Designing a nanobody against a NIPSNAP family protein

The starting design is a nanobody whose three binding loops, CDR1 to CDR3, rest on a mostly helical face of a NIPSNAP family protein from Rhodobacterales. Every structure and every effect on binding described here is a computed prediction rather than a measurement.

Target sequence: MLTCIIQYQIAHHKRAQFQTYARMWGEAIPRNGAELRGYFAPHEGSATLGYGIYDIPSLAEYEAYRARLAQDPLARAAFDLARDEQLLIREDRTFLHRIDRA

Starting nanobody: EVQLVESGGGTVQPGGSLRLSCEVSGTFSYLLRMGWDRQAPGKQRELVATITVFGRTKYADSVKGRFAISRDKDKNTVYLEMNNLKPEDTAVYYCDVDAYSLKTGKRTRSWGQGTQVTVSS

Here is the predicted structure of the unmutated complex.
Amino acid sequence: MLTCIIQYQIAHHKRAQFQTYARMWGEAIPRNGAELRGYFAPHEGSATLGYGIYDIPSLAEYEAYRARLAQDPLARAAFDLARDEQLLIREDRTFLHRIDRA
Amino acid sequence: EVQLVESGGGTVQPGGSLRLSCEVSGTFSYLLRMGWDRQAPGKQRELVATITVFGRTKYADSVKGRFAISRDKDKNTVYLEMNNLKPEDTAVYYCDVDAYSLKTGKRTRSWGQGTQVTVSS
């Protein structure tokens, strides 16, 4: 099981757009086979860092998941929103394994 | 399903102004983009202006500086202010929306029935 952490640098004054974007991914991610842990918007500290976090069994499943997303009209709408609003300055994706508690 | 009701078309002399309205109603989860297209007789339908739900606008080169798209953020209504109208602006103007419904799982682009704008000499 892998955890994908997406770190977003949100464009200045685009927090409302990010909220809509995150809600769309809240539906699209689980229906395409990943386990959504959550989307997180800035609250205190940074005004522009946001996160999306989900679990997926393997990188092979991630590749299949990406192929399903490419055909999902909601995922496509989310991509279009981000482009049309110039929502994201940067998007960094990291795949991690969880270290279990002893 | 989305319903579009256009109004505000008419006949005006060159240099005149008109304001088009489009009221958007029905069931949808996300209203992604709204806009206006036009089709002159014997020509292909062309994009005139678009606005996102958050107010970001785009215009065809032929109308920049003369037309302004806006929306009422409390209603799902989109407007097109058309100034310094020219005979070349004569067309049927269509309101359009791009929307997604969680209920149907479909993304649809819908058009209204159109409103005639005539700029006559």
């Amino acid at each position: 099981m892998l955890t994908c952490i997406i770190q977003y640098q949100i464009a200045h004054h685009k927090r409302a757009q990010f909220q809509t974007y995150a809600r769309m991914w809240g539906e699209a991610i689980p229906r395409n086979g990943a386990e959504l842990r959550g989307y997180f918007a800035p609250h205190e500290g940074s005004a522009t860092l946001g996160y999306g976090i989900y679990d997926i069994p393997s990188l092979a499943e991630y590749e299949a998941y990406r192929a399903r997303l490419a055909q999902d009209p909601l995922a496509r709408a989310a991509f279009d929103l981000a482009r049309d609003e110039q929502l994201l300055i940067r998007e960094d994706r990291t795949f991690l394994h969880r270290i279990d508690r002893a | 399903e989305v319903q579009l009701v256009e109004s505000g078309g008419g006949t005006v002399q060159p240099g005149g102004s008109l304001r088009l309205s489009c009221e958007v109603s029905g069931t949808f989860s996300y209203l992604l983009r709204m806009g206006w297209d036009r089709q002159a007789p014997g020509k292909q339908r062309e994009l005139v202006a678009t606005i996102t739900v958050f107010g970001r606008t785009k215009y065809a080169d032929s109308v920049k500086g003369r037309f302004a798209i806006s929306r009422d953020k409390d209603k799902n209504t989109v407007y097109l202010e058309m100034n310094n109208l020219k005979p070349e602006d004569t067309a049927v103007y269509y309101c359009d929306v791009d929307a997604y419904s969680l209920k149907t799982g479909k993304r649809t682009r819908s058009w209204g029935q159109g409103t005639q704008v005539t700029v006559s000499s």

Residues are numbered sequentially along each chain, not by an antibody scheme. In CDR1, Y30 lies against target T20, M24 and L74, and L32 against target A77. In CDR2, F54 nestles among target A16, Q17, T20, L81 and E85, while T52 and R56 reach the target stretch from D84 to Q86. In CDR3, Y100, L102 and R107 meet target R31, E27 and D80, respectively. Each candidate is made from the best design so far and compared with it.

1. Q: Y30 lies against target T20, M24 and L74, while R56 hydrogen-bonds to target Q86 and the D84 backbone. What do Y30T and R56T do? A: The calculation strongly disfavors them and finds no reliable placement for the nanobody. Threonine is probably too short to span one or both sites.

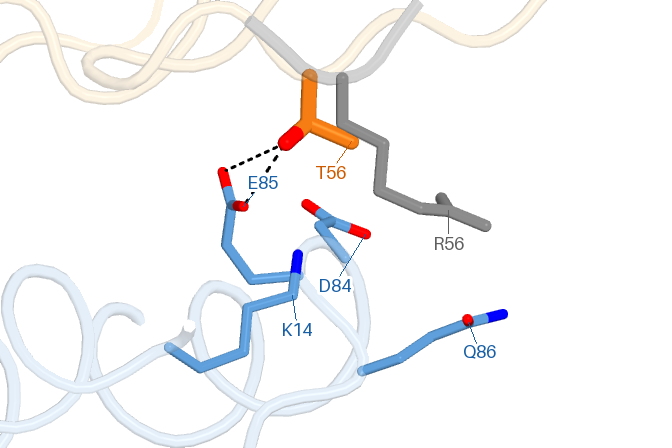
R56T beside target K14, D84, E85 and Q86, with the old side chain gray, the new one orange and target residues blue. Throughout, dashed lines are the polar contacts of just the one model drawn; a bond that most other predictions lack is treated as absent in the text.

2. Q: In CDR3, G105 only grazes target P73, and R107 forms a salt bridge with target D80. How do G105R and R107Y fare? A: The predicted effect is strongly negative, and no clear binding arrangement emerges. Tyrosine cannot replace arginine's positive charge opposite D80, which may be the cost.

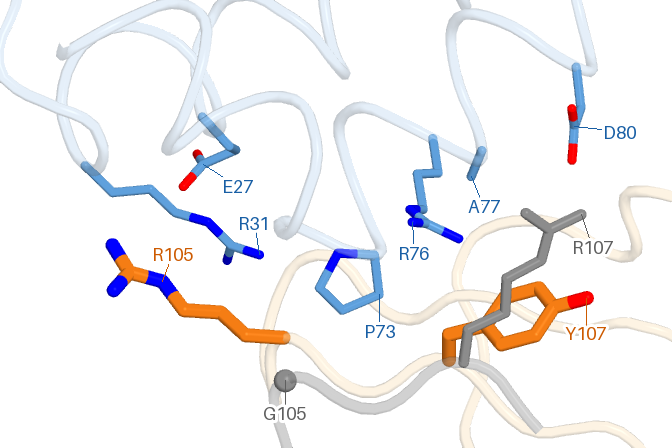
R107Y and G105R overlaid on the earlier complex, near target E27, R31, P73, R76, A77 and D80.

3. Q: T52 hydrogen-bonds to target E85, R56 lies along target E85 and Q86, and G105 skims target P73. What about T52S, R56N and G105A? A: This candidate is far less likely to bind, by the model, and its position is uncertain. Shortening both CDR2 side chains may remove too much packing around E85.

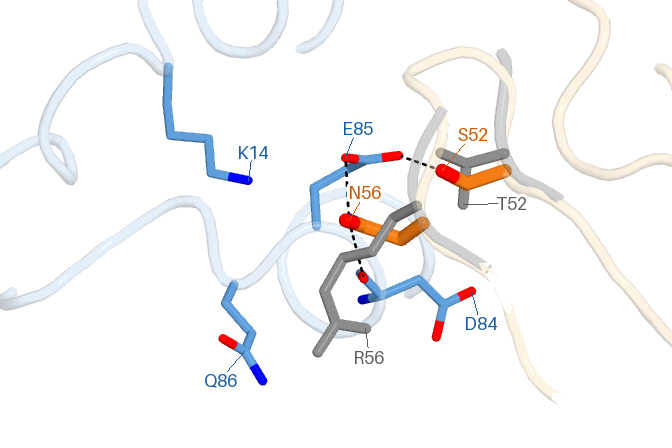
R56N and T52S near target K14, D84, E85 and Q86.

4. Q: Y30 covers target M24 and L74, L32 touches target A77, and V53 brushes target E85. What follows from Y30D, L32I and V53H? A: The trio is computed to be highly unfavorable, with no dependable docking. Aspartate is a plausible culprit, since pressing a charge against nonpolar side chains costs it its surrounding water.

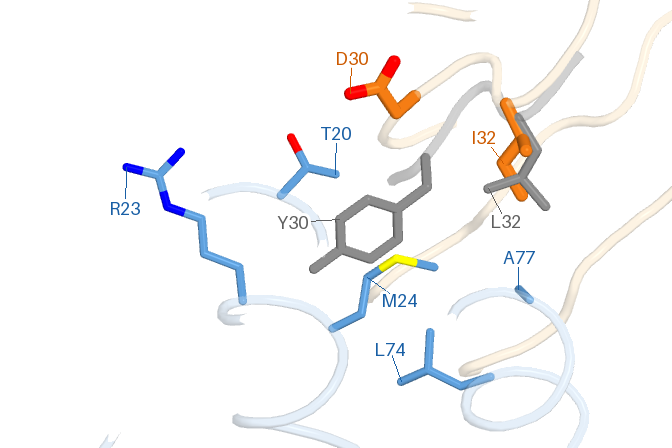
Y30D and L32I overlaid on the earlier complex, near target T20, R23, M24, L74 and A77.

5. Q: F54 sits among target A16, Q17, T20, L81 and E85, and R107 pairs with target D80. What happens with F54L and R107I? A: They are predicted to diminish binding greatly, leaving the complex ill defined. Both replacements are hydrophobic, but leucine lacks the broad ring and isoleucine the charge; either loss could matter.

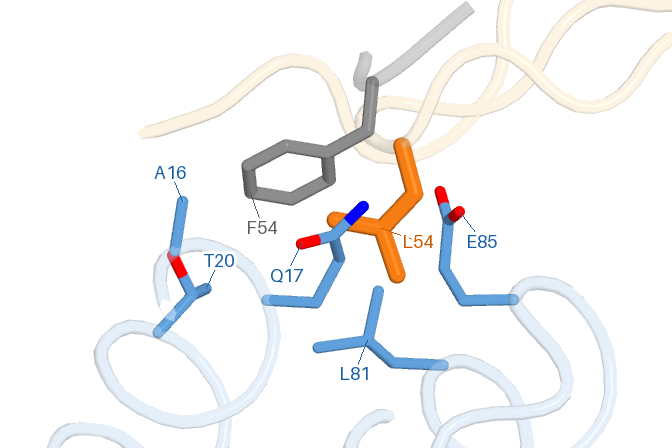
F54L overlaid on the earlier complex, near target A16, Q17, T20, L81 and E85.

6. Q: F54 rests on target T20 and L81, while Y100 hydrogen-bonds to target R31 and covers P73 and L74. How does the model judge F54Q with Y100Q? A: The predicted effect is sharply negative, and no placement is trustworthy. Flexible, polar glutamines probably make poor substitutes for rings on these partly nonpolar surfaces.

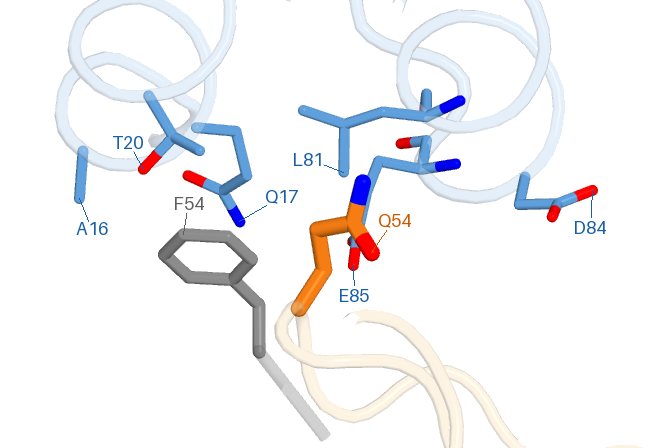
F54Q overlaid on the earlier complex, near target A16, Q17, T20, L81, D84 and E85.

7. Q: Y30 leans on target M24, T52 bonds to target E85, and R107 pairs with target D80. What comes of Y30F, T52N and R107N? A: The set is heavily disfavored by the calculation, with no settled arrangement. Phenylalanine keeps the ring, so the two asparagines may be more to blame, but the effects cannot be separated.

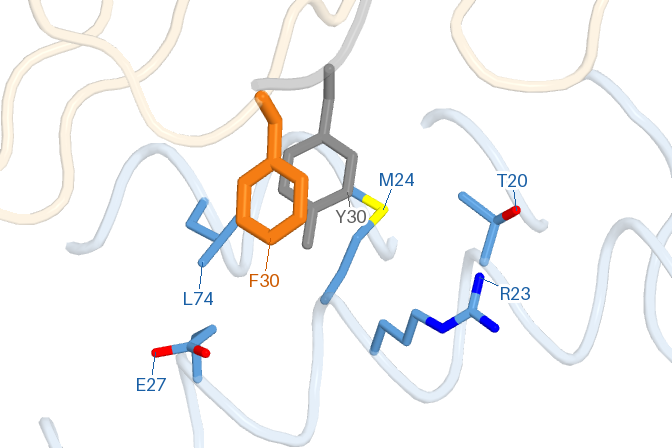
Y30F near target T20, R23, M24, E27 and L74.

8. Q: T52 and F54 both touch target E85, and F54 also reaches target A16 and L81. What do T52V and F54G bring? A: Binding becomes much less likely, by the model, which cannot dock the candidate reliably. Valine lacks threonine's hydrogen-bonding hydroxyl, and glycine presumably leaves a gap where the ring was.

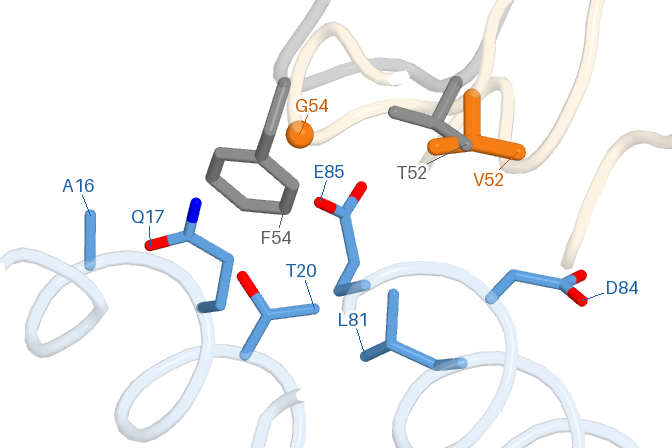
F54G and T52V overlaid on the earlier complex, near target A16, Q17, T20, L81, D84 and E85.

9. Q: R56 bonds to target D84 and Q86 but lies near the positive target K14, and L102 rests on target E27. How do R56M and L102S fare? A: The pair is favored by the calculation and carried forward. M56 lies against E85 and makes a backbone hydrogen bond with it, while S102 hydrogen-bonds to E27. Methionine probably keeps arginine's reach without the repulsion from K14, and a hydroxyl suits a carboxylate better than leucine does. Either may account for the gain.

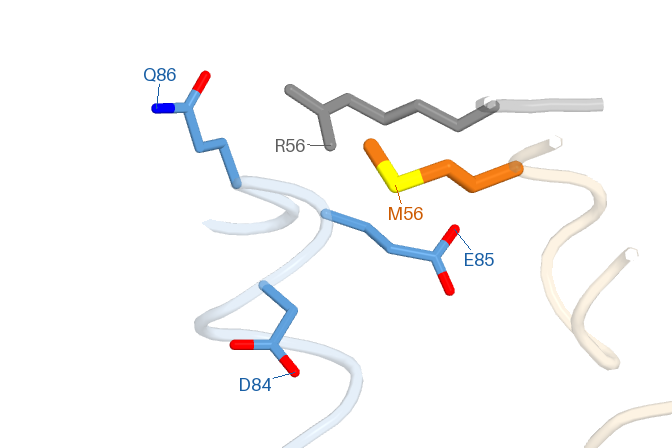
R56M beside target D84, E85 and Q86.

10. Q: V53 now makes only glancing contact with target T20 and L81, as G105 does with target P73. What do V53N and G105R do? A: They are predicted to boost binding, and both are kept. N53 makes a backbone hydrogen bond with target E85, and R105 lies against target R31. The added contact may outweigh the repulsion between the two arginines. G105R also appeared in candidate 2, which casts suspicion on R107Y there.

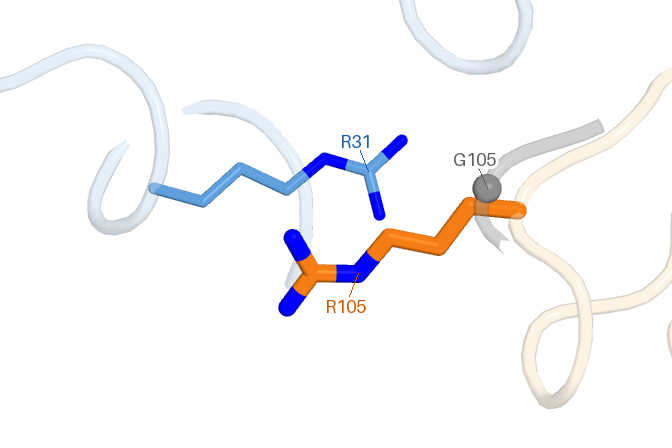
G105R beside target R31.

11. Q: Y30 lies on target T20, M24 and L74, and T52 touches target D84 and bonds to E85. What about Y30D with T52I? A: The result is computed to be very unfavorable, with no credible placement. The mutations probably mismatch both sites, putting charge on a greasy patch and a hydrocarbon against acids.

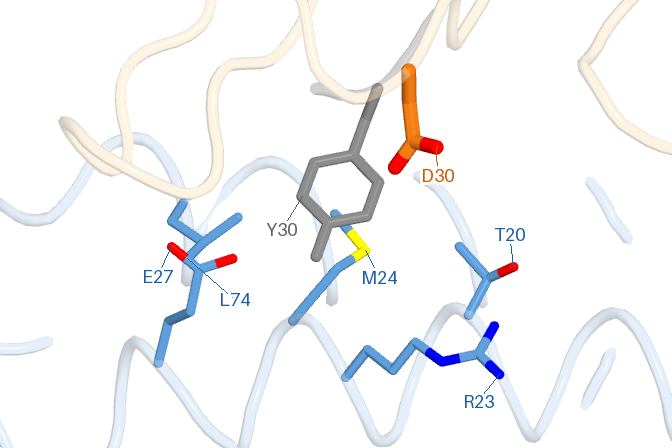
Y30D overlaid on the earlier complex, near target T20, R23, M24, E27 and L74.

12. Q: F28, R33 and M34 in CDR1 have no lasting contact with the target. What follows from F28Y, R33K and M34L? A: The predicted effect is positive, and this becomes the best design so far. K33 forms a salt bridge with target D84, despite the nearby positive target R83, and L32 now reaches target L81. The salt bridge is the likeliest reason, although Y28 and L34, still without steady contacts, could help shape the loop.

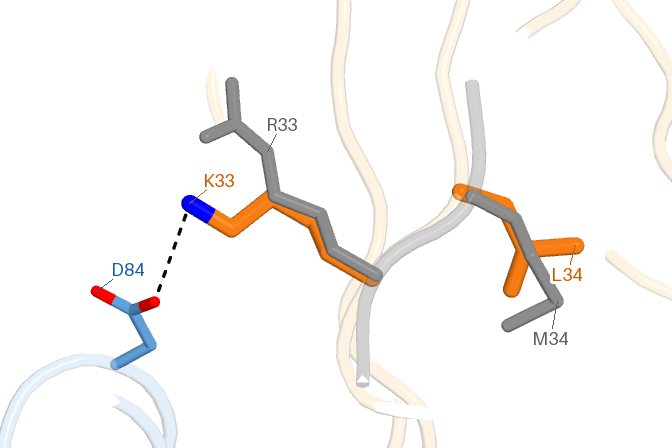
R33K and M34L, with target D84.

13. Q: M56 lies along target E85 and Q86, and S102 hydrogen-bonds to target E27. What happens with M56N and S102R? A: The candidate is less likely to bind, by the model. N56 hydrogen-bonds to E85 and the target D84 backbone, and R102 forms a salt bridge with E27. However, L32 loses target L81 and N53 loses its bond to E85, so the new polar contacts may come at the expense of fit.

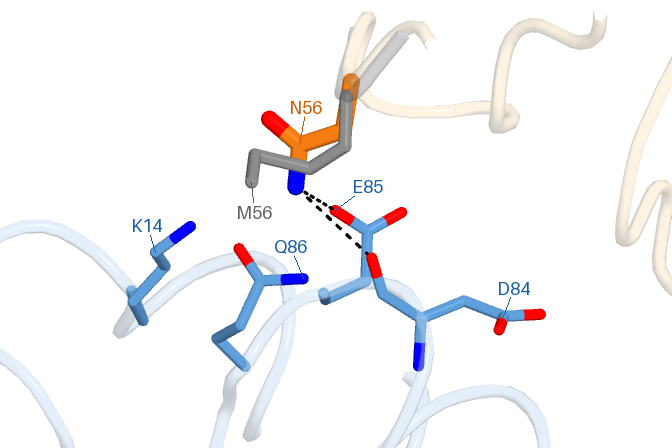
M56N near target K14, D84, E85 and Q86.

14. Q: F54 sits against target A16, Q17, T20 and E85, S102 bonds to target E27, and R107 pairs with target D80. How do F54H, S102D and R107I fare? A: The calculation strongly disfavors them. The nanobody docks differently, with H54 bonding to target D80, R83 and D84, D102 bonding to target T20, and I107 on target P73 and L74. Repulsion between D102 and E27, plus the lost salt bridge, could explain the move.

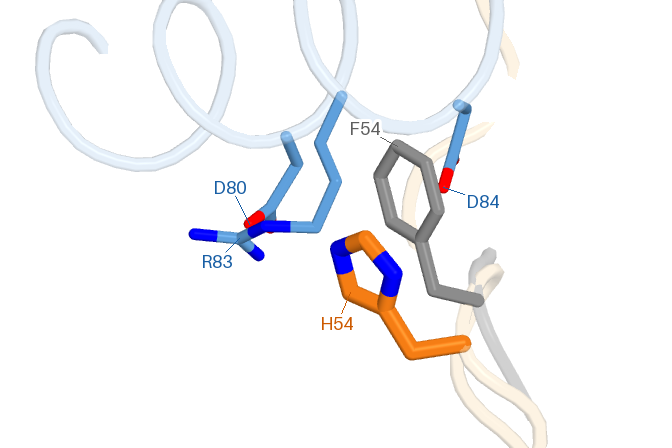
F54H near target D80, R83 and D84, with the earlier nanobody overlaid on the new placement.

15. Q: Y30 spans target T20, M24 and L74, and N53 has a backbone hydrogen bond with target E85. What do Y30H and N53K bring? A: They are predicted to diminish binding substantially. H30 retains only M24, K53 just grazes T20 and E85, and L32 loses target L81. The smaller, more polar ring apparently covers less of the patch, and lysine finds no salt bridge to compensate.

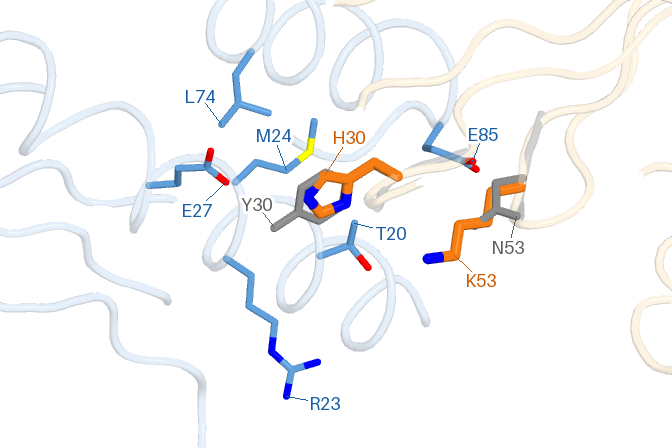
Y30H and N53K near target T20, R23, M24, E27, L74 and E85.

16. Q: Y30 rests on target M24 and L74, and K33 pairs with target D84. How does the model judge Y30L with K33W? A: The predicted effect is strongly negative, and the docking is unresolved. Tryptophan cannot form the salt bridge and may crowd D84, while leucine may cover too little surface.

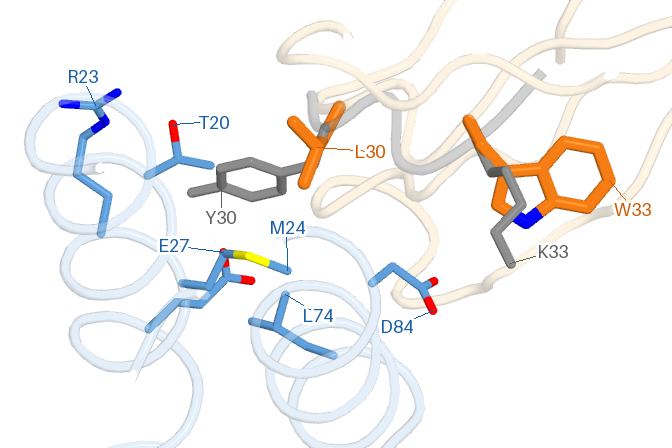
Y30L and K33W near target T20, R23, M24, E27, L74 and D84.

17. Q: N53 bonds to target E85, and R105 lies against target R31. What comes of restoring the starting residues with N53V and R105G? A: The reversal is computed to be unfavorable. V53 hardly reaches E85, G105 only skims target P73, and L32 loses target L81. This agrees with candidate 10, but again does not show which position matters more.

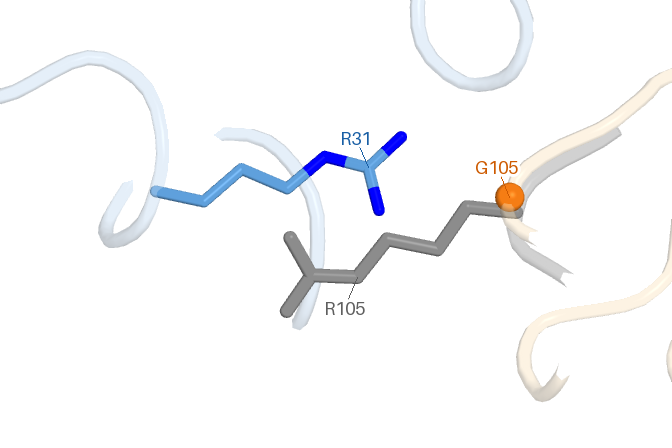
R105G beside target R31.

18. Q: T52, Y100 and S102 hydrogen-bond to target E85, R31 and E27, respectively. What do T52R, Y100I and S102P do? A: This candidate is far less likely to bind, by the model, and has no well-defined position. Isoleucine and proline have no hydroxyl to maintain those bonds, and arginine may be too long for threonine's space.

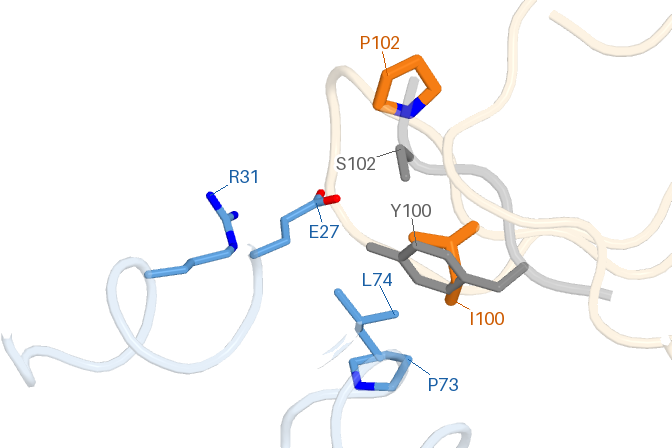
Y100I and S102P near target E27, R31, P73 and L74.

19. Q: F54 lies against target A16, Q17, T20 and E85, while Y100 covers target P73 and L74 and bonds to R31. What about F54L with Y100M? A: The pair is heavily disfavored by the calculation, which finds no convincing complex. Hydrophobicity alone seems insufficient: the flat rings, or the tyrosine's hydroxyl, probably matter too.

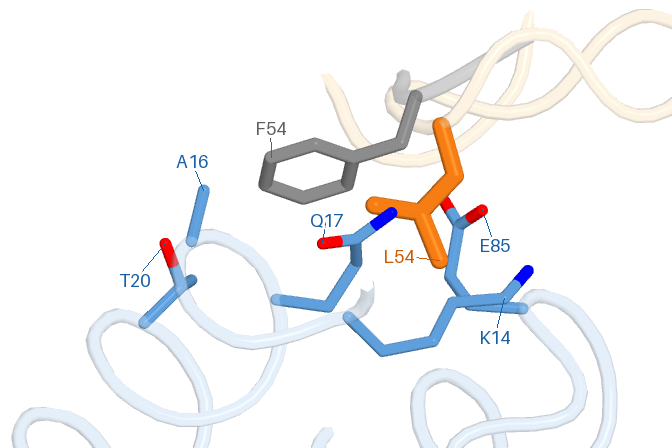
F54L overlaid on the earlier complex, near target K14, A16, Q17, T20 and E85.

The best design overall is candidate 12, which carries F28Y, R33K, M34L, V53N, R56M, L102S and G105R. It is far more likely to bind than the starting design, by the model, and its interface is predicted with confidence.

Final nanobody: EVQLVESGGGTVQPGGSLRLSCEVSGTYSYLLKLGWDRQAPGKQRELVATITNFGMTKYADSVKGRFAISRDKDKNTVYLEMNNLKPEDTAVYYCDVDAYSSKTRKRTRSWGQGTQVTVSS

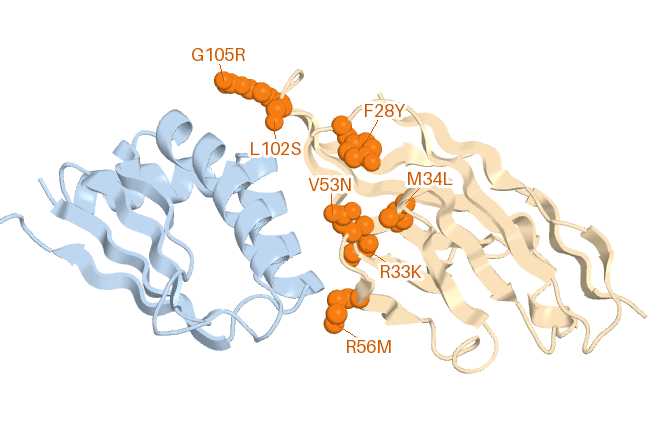
The final complex, with the target pale blue, the nanobody pale orange and the side chains that differ from the start as orange spheres.

On this target, the predictions favor three aromatic anchors: Y30 on target T20, M24 and L74, F54 against target A16, Q17, T20 and E85, and Y100 on target P73 and L74 with a hydrogen bond to R31. Around these, they favor partners for the target's acids: positive K33 and R107 for D84 and D80, and the small hydroxyl-bearing T52 and S102 for E85 and E27. N53 adds a backbone hydrogen bond with target E85, long, uncharged M56 lies along target E85 and Q86, and L32 and R105 add packing on target L81 and R31.

The predictions argue against replacing the anchors with smaller or more polar side chains, removing the charge at nanobody positions 33 or 107, or exchanging T52. New polar contacts are not enough if the surrounding fit suffers. Because every candidate combines mutations, each of these single-position preferences remains an inference.